Antibody mutants against a bacterial HIT domain-containing protein

The target is a bacterial HIT domain-containing protein: MEDCIFCRIIKREIPAEIEKETENLLVFKDRSPKAPIHLLLVPKTHYRDITVADGKVWEEIRQVSSKIAKEKNLKGFRLVHNAGEAAIVPHMHVHLLAEIKADREV

The starting antibody Fv, its heavy chain (HC) and light chain (LC) each numbered sequentially, is: VH: EVQLVQSGAEVKKPGASVKVSCKASGYTVSKYWTHWVRQAPGQGLEWIGGIFWYFGVKVYRRKFQGRVTMTADTSTSTVYMELSSLRSEDTAVYYCARKNFRGALDVWGQGTLVTVSS VL: DVQVTQSPSSLSASVGDRVTITCRSSQSLLNKRGTNAVSWYLHKPGKAPQLLIYEASNRASGVPDRFSGSGSGTDFTLTISSLQPEDFATYYCMQSRDLKLTFGQGTKVEIK

Co-folded model of the target and the binder:
């Protein structure tokens, strides 16, 4: 992909509402939220998706997600990763959806 | 078939606004940038701005910043460009175009003539 | 911002002529994928622009093989090997290395 909007957000060329930043991740609010809390956890390195990413990146996403849940006192949340053609943006990202009910369809 | 179909010609007075629609069909619109390009009489192609559908990320040429607004409606697969404070030099044919994954404008709307006259 | 300049602004040619149009960018258009983010378009009055060449040298689907593109970095060329009657039009290069797109000023190819 020629022109990656997440890479541009990481470089601060496109503004975003940043929630948290670590050495390897940027966490920011989705501009078109599908839940009252909808965050994107995005590796700073451009991996297409989970199938090509370093396994340490996935573990860091798990750790940061859990930390966010604790810090915000989330009563429940859902993590979603769309790989390959299921993804709108071909830069690895994980959706964190919170303030949602258990009967939300998968 | 991949298509972009624009709204019809408009005649406006100076100081008014115009909103041109661009309806997409035949592809997953949320994965693509849609750009607006115009050509005034006797002039070349001029890029106005673009919108990335899914996140509503917008970029505008500096010349149009403050006068142009681009929006997208996913339920109708339609992108809009609104240009305000119209002047006679805004008389042009306005095109919408899809930017593909190779960085090229590969699908174009048929164009919308906007005439600004007193 | 990236500026793009075409040369010549216009030219007169006959059917069968070889036509060369150049496009120069103020910055390299080579992206991190290793491809040049430049495309070429044909535009006739009353019609939408038509994509001819993408990534500097690849012909778009349905474009005749008399159209070719070349170049890298900052200097690019569109060549029409044998001009046909339907090729009298205005040609544009466009950079897409940035989110903000830039067209060259155009090259009008007229019948001699």
């Amino acid at each position: 992909m020629e022109d990656c909007i997440f890479c541009r957000i990481i470089k601060r060329e496109i503004p975003a509402e940043i929630e948290k930043e670590t050495e390897n991740l940027l966490v920011f609010k989705d501009r078109s939220p599908k839940a009252p809390i909808h965050l994107l956890l995005v590796p700073k390195t451009h991996y297409r998706d989970i199938t090509v990413a370093d396994g340490k990146v996935w573990e860091e996403i798990r750790q940061v997600s859990s930390k966010i849940a604790k810090e915000k006192n989330l009563k429940g949340f859902r993590l979603v990763h769309n790989a390959g053609e299921a993804a709108i943006v071909p830069h690895m990202h994980v959706h964190l959806l919170a303030e949602i009910k258990a009967d939300r369809e998968v | 078939e991949v298509q972009l179909v624009q709204s019809g010609a408009e005649v406006k007075k100076p100081g008014a606004s115009v909103k041109v629609s661009c309806k997409a069909s035949g592809y997953t619109v949320s994965k693509y940038w849609t750009h607006w390009v115009r050509q005034a009489p006797g002039q070349g192609l001029e890029w106005i701005g673009g919108i990335f559908w899914y996140f509503g990320v917008k970029v505008y040429r500096r010349k149009f910043q403050g006068r142009v607004t681009m929006t997208a409606d996913t339920s109708t697969s339609t992108v809009y460009m609104e240009l305000s404070s119209l002047r006679s030099e805004d008389t042009a044919v306005y095109y919408c175009a899809r930017k593909n994954f190779r960085g090229a404008l590969d699908v174009w709307g048929q164009g919308t003539l906007v005439t600004v006259s007193s | 911002d990236v500026q793009v300049t075409q040369s010549p602004s216009s030219l007169s040619a006959s059917v069968g002529d070889r036509v060369t149009i150049t496009c120069r960018s103020s910055q390299s258009l080579l992206n991190k994928r290793g491809t040049n983010a430049v495309s070429w378009y044909l535009h006739k009055p009353g019609k939408a622009p038509q994509l001819l060449i993408y990534e500097a040298s690849n012909r778009a689907s349905g474009v005749p093989d008399r159209f070719s593109g070349s170049g890298s970095g900052t200097d690019f060329t569109l060549t029409i090997s044998s001009l046909q009657p339907e090729d009298f039009a205005t040609y544009y290069c466009m950079q897409s290395r940035d989110l903000k797109l830039t067209f060259g000023q155009g090259t009008k190819v007229e019948i001699k």

Every structure here is computed, and every binding outcome is inferred from those models rather than measured.

In the starting design, the first parent, HC Phe52 of CDR-H2 rests against target Ile5, Ile88 and Val89. How does HC Phe52Met compare?

Result: The mutant ranks lower and is set aside. It has no reliable modelled pose, so its contacts cannot be read. Methionine is also hydrophobic, but its flexible, unbranched chain may fit this patch less well.

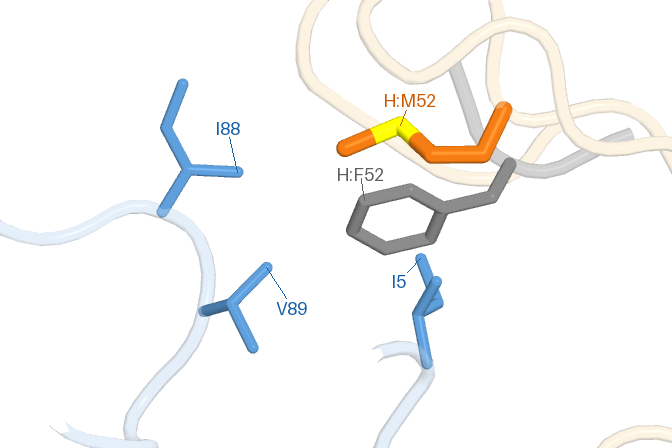
HC Phe52Met, with the old side chain in gray, the new one in orange and target Ile5, Ile88 and Val89 in blue. The close-ups each come from a single predicted structure, whose polar contacts are dashed; the text counts only contacts that most of the models share.

HC Gly103, in CDR-H3, makes no consistent contact with the target. What does HC Gly103Ser do?

Result: The ranking is about the same, and the parent stays. The serine forms a hydrogen bond to target Asp3, while HC Phe55 loses contact with target Val89. The gain and loss may offset each other.

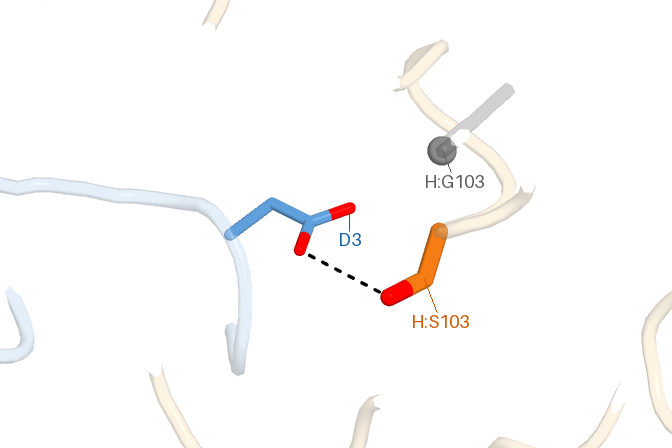
HC Gly103Ser beside target Asp3.

HC Phe52Tyr adds a hydroxyl to the ring that touches target Ile5, Ile88 and Val89. Where does this mutant rank?

Result: It comes out roughly level and is not kept. The tyrosine retains only target Ile5, and HC Phe55 trades target Asp30 and Val89 for Arg31. Meanwhile HC Lys99 packs against target Asp3 and LC Arg33 forms a salt bridge with target Glu2, which may compensate for the lost hydrophobic contact.

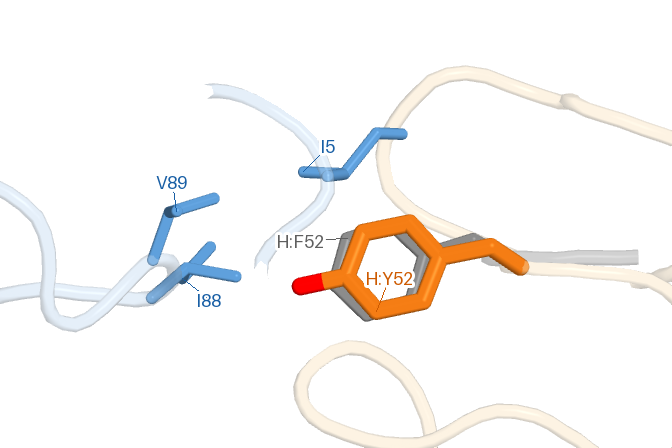
HC Phe52Tyr with target Ile5, Ile88 and Val89.

HC Phe101, in CDR-H3, has no regular partner on the target. How does HC Phe101Leu fare?

Result: Predicted affinity is essentially unchanged, so the parent stands. The leucine only grazes target Met1, Asp3 and Pro90, apparently too lightly to matter. Elsewhere LC Arg33 picks up target Met1, and HC Phe55 loses target Val89.

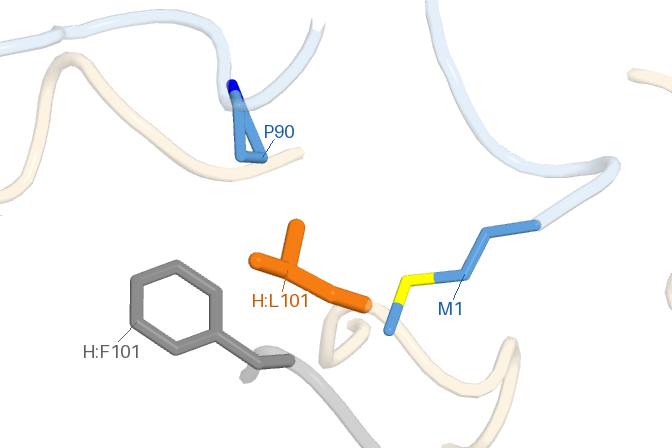
HC Phe101Leu with target Met1 and Pro90.

HC Phe55, in CDR-H2, sits among target Ile5, Phe6, Asp30, Leu40 and Val89. What follows from HC Phe55Asn?

Result: Predicted affinity decreases sharply, and the mutation is dropped. No dependable pose emerges. A small polar amide probably cannot replace a large ring against this mostly hydrophobic surface.

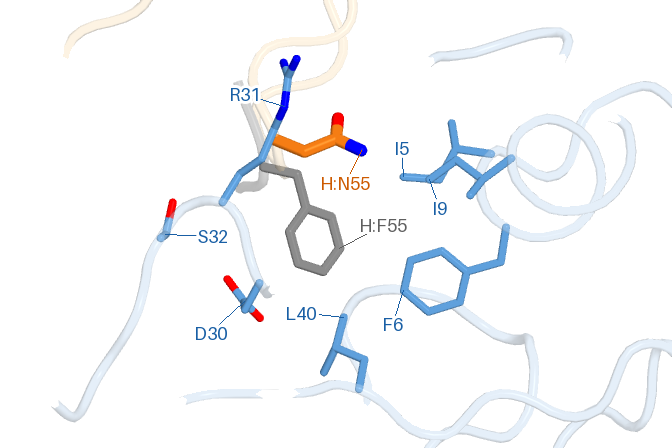
HC Phe55Asn among target residues including Ile5, Phe6, Asp30 and Leu40.

HC Lys31, in CDR-H1, lies against target Ile88. What is the effect of HC Lys31Trp?

Result: The mutant ranks far worse, so the lysine stays. Its placement on the target is uncertain. Although tryptophan can pack well with isoleucine, the rigid indole may not fit where a slender lysine does.

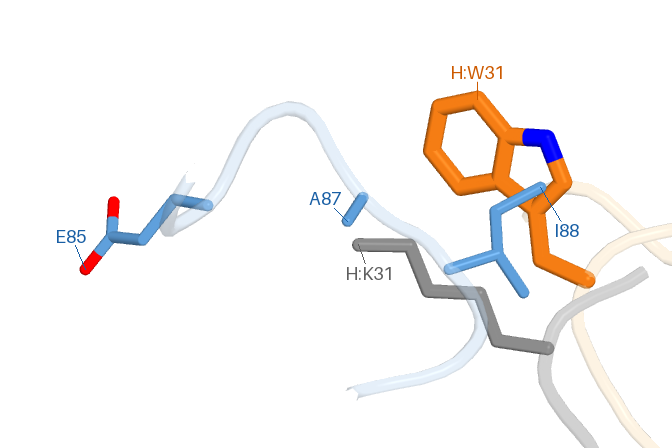
HC Lys31Trp with target Glu85, Ala87 and Ile88.

HC Tyr54, in CDR-H2, touches target Ile88 and makes a backbone hydrogen bond to target Ser32. How does HC Tyr54His compare?

Result: The two rank about equally, and the parent is retained. Histidine preserves both contacts, suggesting that another flat ring can do the same job. HC Lys31 gains a hydrogen bond to the backbone of target Ala87, and LC Arg33 meets target Glu2, without evident benefit.

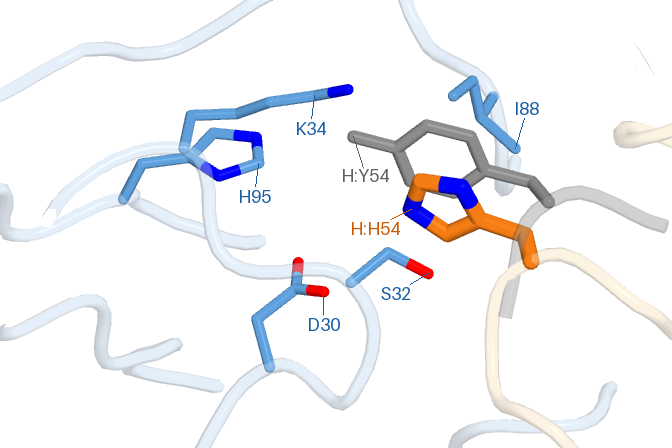
HC Tyr54His with target Asp30, Ser32, Lys34, Ile88 and His95.

HC Lys99, in CDR-H3, forms a salt bridge with target Asp3. What does HC Lys99Asp do?

Result: It is predicted to impair binding severely and is discarded. The model settles on no trustworthy pose, but the likely cause is charge reversal, which removes the salt bridge and puts one carboxylate near another.

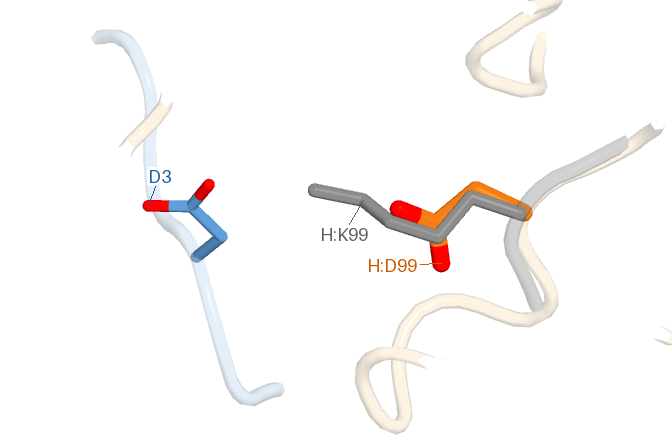
HC Lys99Asp near target Asp3, with the mutant laid onto the parent's pose.

Consider HC Tyr54 again, with its contact on target Ile88 and backbone bond to target Ser32. Where does HC Tyr54Asn rank?

Result: It ranks lower, lacks a well-defined pose and is not kept. A backbone bond needs no particular side chain, so the comparison with histidine suggests that an aromatic ring matters here, perhaps for covering target Ile88.

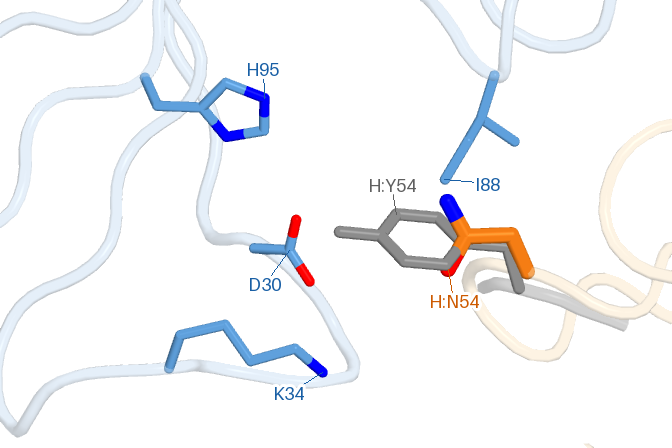
HC Tyr54Asn with target Asp30, Lys34, Ile88 and His95.

HC Phe55Tyr puts a hydroxyl on the ring surrounded by target Ile5, Phe6, Asp30, Leu40 and Val89. How does it fare?

Result: The ranking hardly moves, and phenylalanine remains. The tyrosine packs against target Ile5, Ile9, Arg31 and Leu40 and hydrogen-bonds to the backbone of target Lys29. HC Lys31 also bonds to the backbone of target Ala87, and LC Arg33 touches target Met1. The ring seems to exchange one set of contacts for a comparable one.

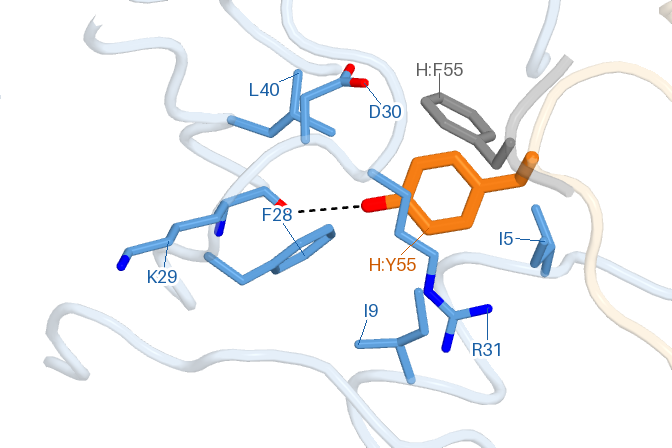
HC Phe55Tyr among target residues including Ile5, Ile9, Lys29, Arg31 and Leu40.

LC Asp98, in CDR-L3, only brushes target Asp3 and Arg8. What is the effect of LC Asp98Glu?

Result: The mutant roughly ties with the parent, which stays. The glutamate makes only glancing contact with target Arg8, and HC Lys31 gains a hydrogen bond to the backbone of target Ala87. The same charge on a longer chain appears to add little.

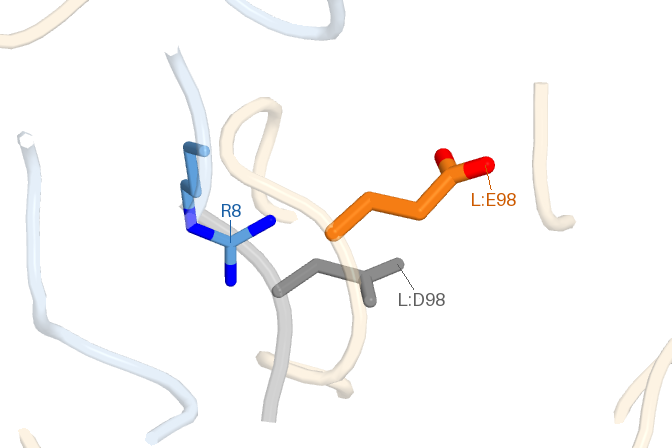
LC Asp98Glu beside target Arg8.

HC Phe55 touches target Asp30 as well as Ile5, Phe6, Leu40 and Val89. What happens with HC Phe55Arg?

Result: It comes out behind in the prediction, with no reliable pose, and is set aside. Arginine could in principle pair with the aspartate, but its charge probably suits the hydrophobic neighbours poorly. Of the residues tried here, only the aromatic ones hold their rank.

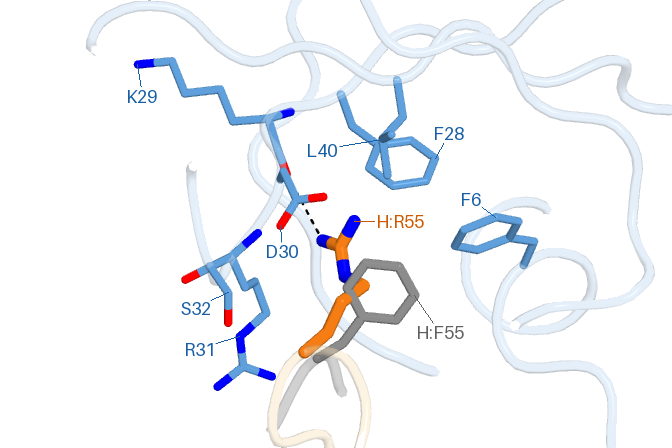
HC Phe55Arg among target residues including Phe6, Asp30, Arg31 and Leu40.

HC Phe101 still has no consistent target contact in the parent. How does HC Phe101Arg compare?

Result: The mutant ranks higher and becomes the parent. The arginine lies against target Ile88 and hydrogen-bonds to its backbone. Its reach and donor groups, which phenylalanine and leucine lack, may explain the gain. Other contacts shift too: HC Tyr54 packs against target Ser32, LC Val2 meets target Met1, LC Arg97 bonds to that methionine's backbone, and HC Phe55 leaves target Asp30.

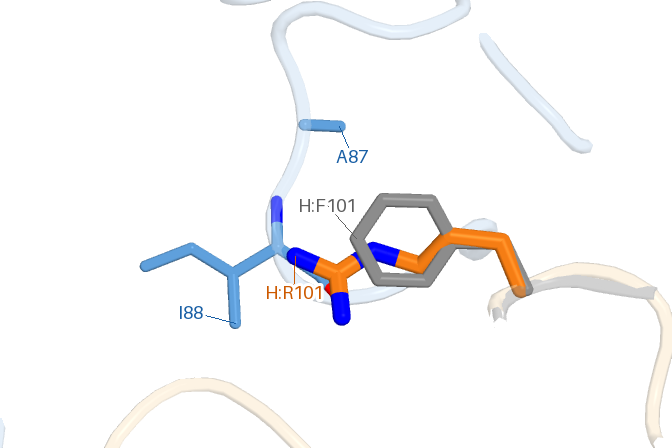
HC Phe101Arg with target Ala87 and Ile88, the earlier binder laid onto the mutant's pose.

In the parent carrying HC Arg101, HC Phe52 touches target Ile5 and Ile88. What does HC Phe52Leu do?

Result: Predicted affinity increases greatly, and the mutation is carried forward. The leucine itself touches only target Ile88, but its neighbours change partners. HC Trp53 gains a backbone hydrogen bond to target Ser32. HC Tyr54 gives up its own bond to that serine and its contacts with target Asp30, instead packing against target Lys34 and making a backbone hydrogen bond to it. A compact, branched side chain may let CDR-H2 settle in a way that the rings and methionine do not, although methionine and tyrosine are tested only without HC Arg101.

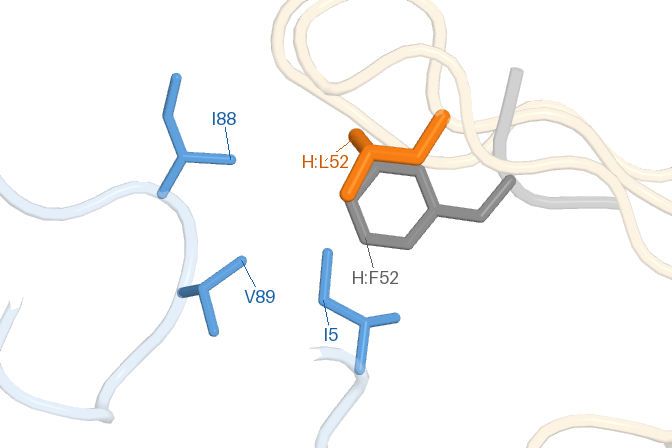
HC Phe52Leu with target Ile5, Ile88 and Val89.

HC Trp33, in CDR-H1, rests on target Ile5. Where does HC Trp33Met rank against the new parent?

Result: It ranks far lower, and tryptophan is retained. The methionine finds no lasting contact. HC Leu52 now touches target Ile5, but HC Phe55 loses that residue and HC Tyr54 loses its backbone bond to target Lys34. The broad indole probably both covers the isoleucine and supports the neighbouring CDR-H2 loop.

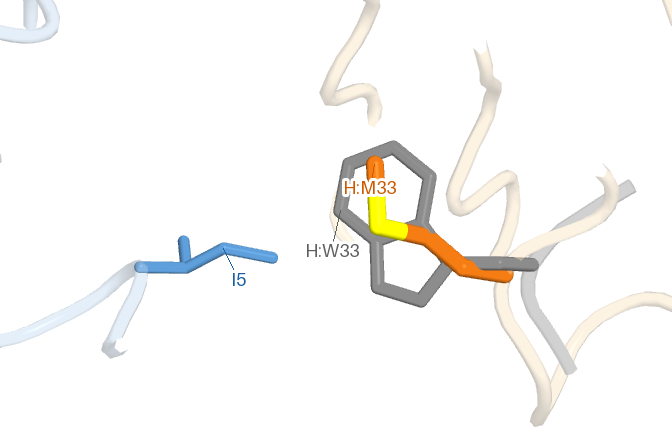
HC Trp33Met beside target Ile5.

In the current parent, LC Lys32 of CDR-L1 forms a salt bridge with target Glu2 and leans on target His46. What follows from LC Lys32Ser?

Result: The mutation is predicted to impair binding and is not kept. The serine touches only target Met1, and LC Leu99 loses contact with target Arg8. Serine seems to lack both the length and the charge for the lysine's two roles.

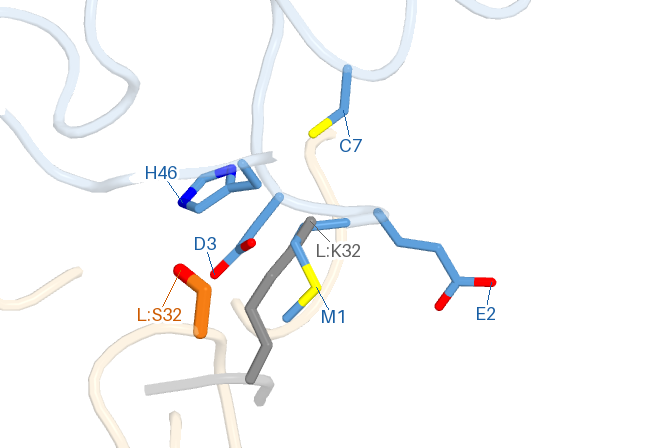
LC Lys32Ser with target Met1, Glu2, Asp3, Cys7 and His46.

Take the same lysine, paired with target Glu2 and touching target His46. How does LC Lys32Arg fare?

Result: It comes out ahead in the prediction and is adopted. Arginine keeps both contacts, while LC Arg97 exchanges its hydrogen bond to the backbone of target Met1 for a salt bridge with target Asp3. That new pairing may contribute, as may the broad, flat guanidinium group, though the unchanged partners at the mutated position do not themselves explain the gain.

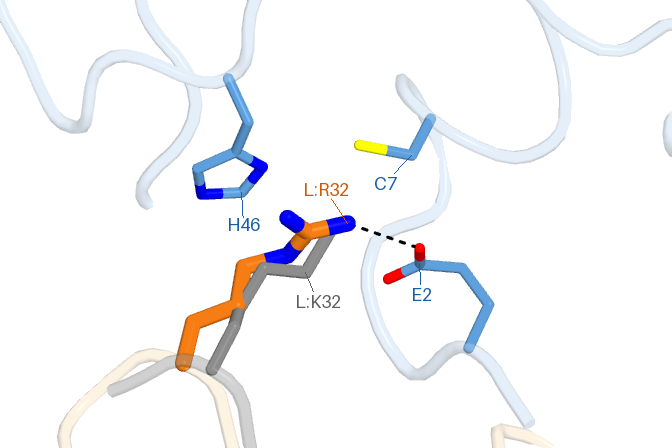
LC Lys32Arg with target Glu2, Cys7 and His46.

The best design of the series carries HC Phe52Leu, HC Phe101Arg and LC Lys32Arg. It ranks far better than the start, and its interface is predicted with confidence. Its sequence is: VH: EVQLVQSGAEVKKPGASVKVSCKASGYTVSKYWTHWVRQAPGQGLEWIGGILWYFGVKVYRRKFQGRVTMTADTSTSTVYMELSSLRSEDTAVYYCARKNRRGALDVWGQGTLVTVSS VL: DVQVTQSPSSLSASVGDRVTITCRSSQSLLNRRGTNAVSWYLHKPGKAPQLLIYEASNRASGVPDRFSGSGSGTDFTLTISSLQPEDFATYYCMQSRDLKLTFGQGTKVEIK

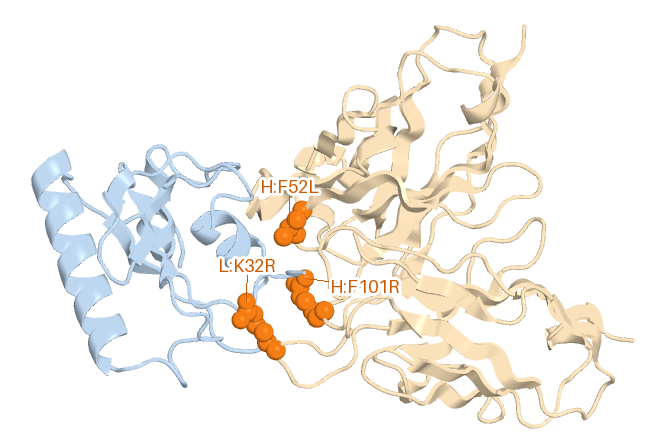
The final complex, with the target in pale blue, the binder in pale orange and the side chains that differ from the start as orange spheres.

Against this target, the predictions favor a heavy chain that covers the hydrophobic surface formed by target Ile5, Phe6, Leu40, Ile88 and Val89. They prefer tryptophan at HC 33, an aromatic ring at HC 54, and phenylalanine or tyrosine at HC 55. At HC 52 they prefer the smaller leucine, which comes with backbone hydrogen bonds from CDR-H2 to target Ser32 and Lys34. Arginine is favored at HC 101, although its contact with target Ile88 is not among those of the final model, so its role there is uncertain.

Near the target's acidic N-terminus, the predictions favor long, positive side chains. LC Arg32 pairs with target Glu2 and LC Arg97 with target Asp3, the residue that HC Lys99 engages in the starting design. Beside them, LC Asp98 forms a salt bridge with target Arg8 and LC Leu99 packs against target Asp3, Ile5 and Arg8, though no mutant tests LC 97 or LC 99.

The predictions disfavor replacing the HC 54 or HC 55 ring with a small amide, putting arginine at HC 55 or methionine at HC 33 or HC 52, enlarging HC 31 to tryptophan, reversing the charge at HC 99, and shortening LC 32 to serine.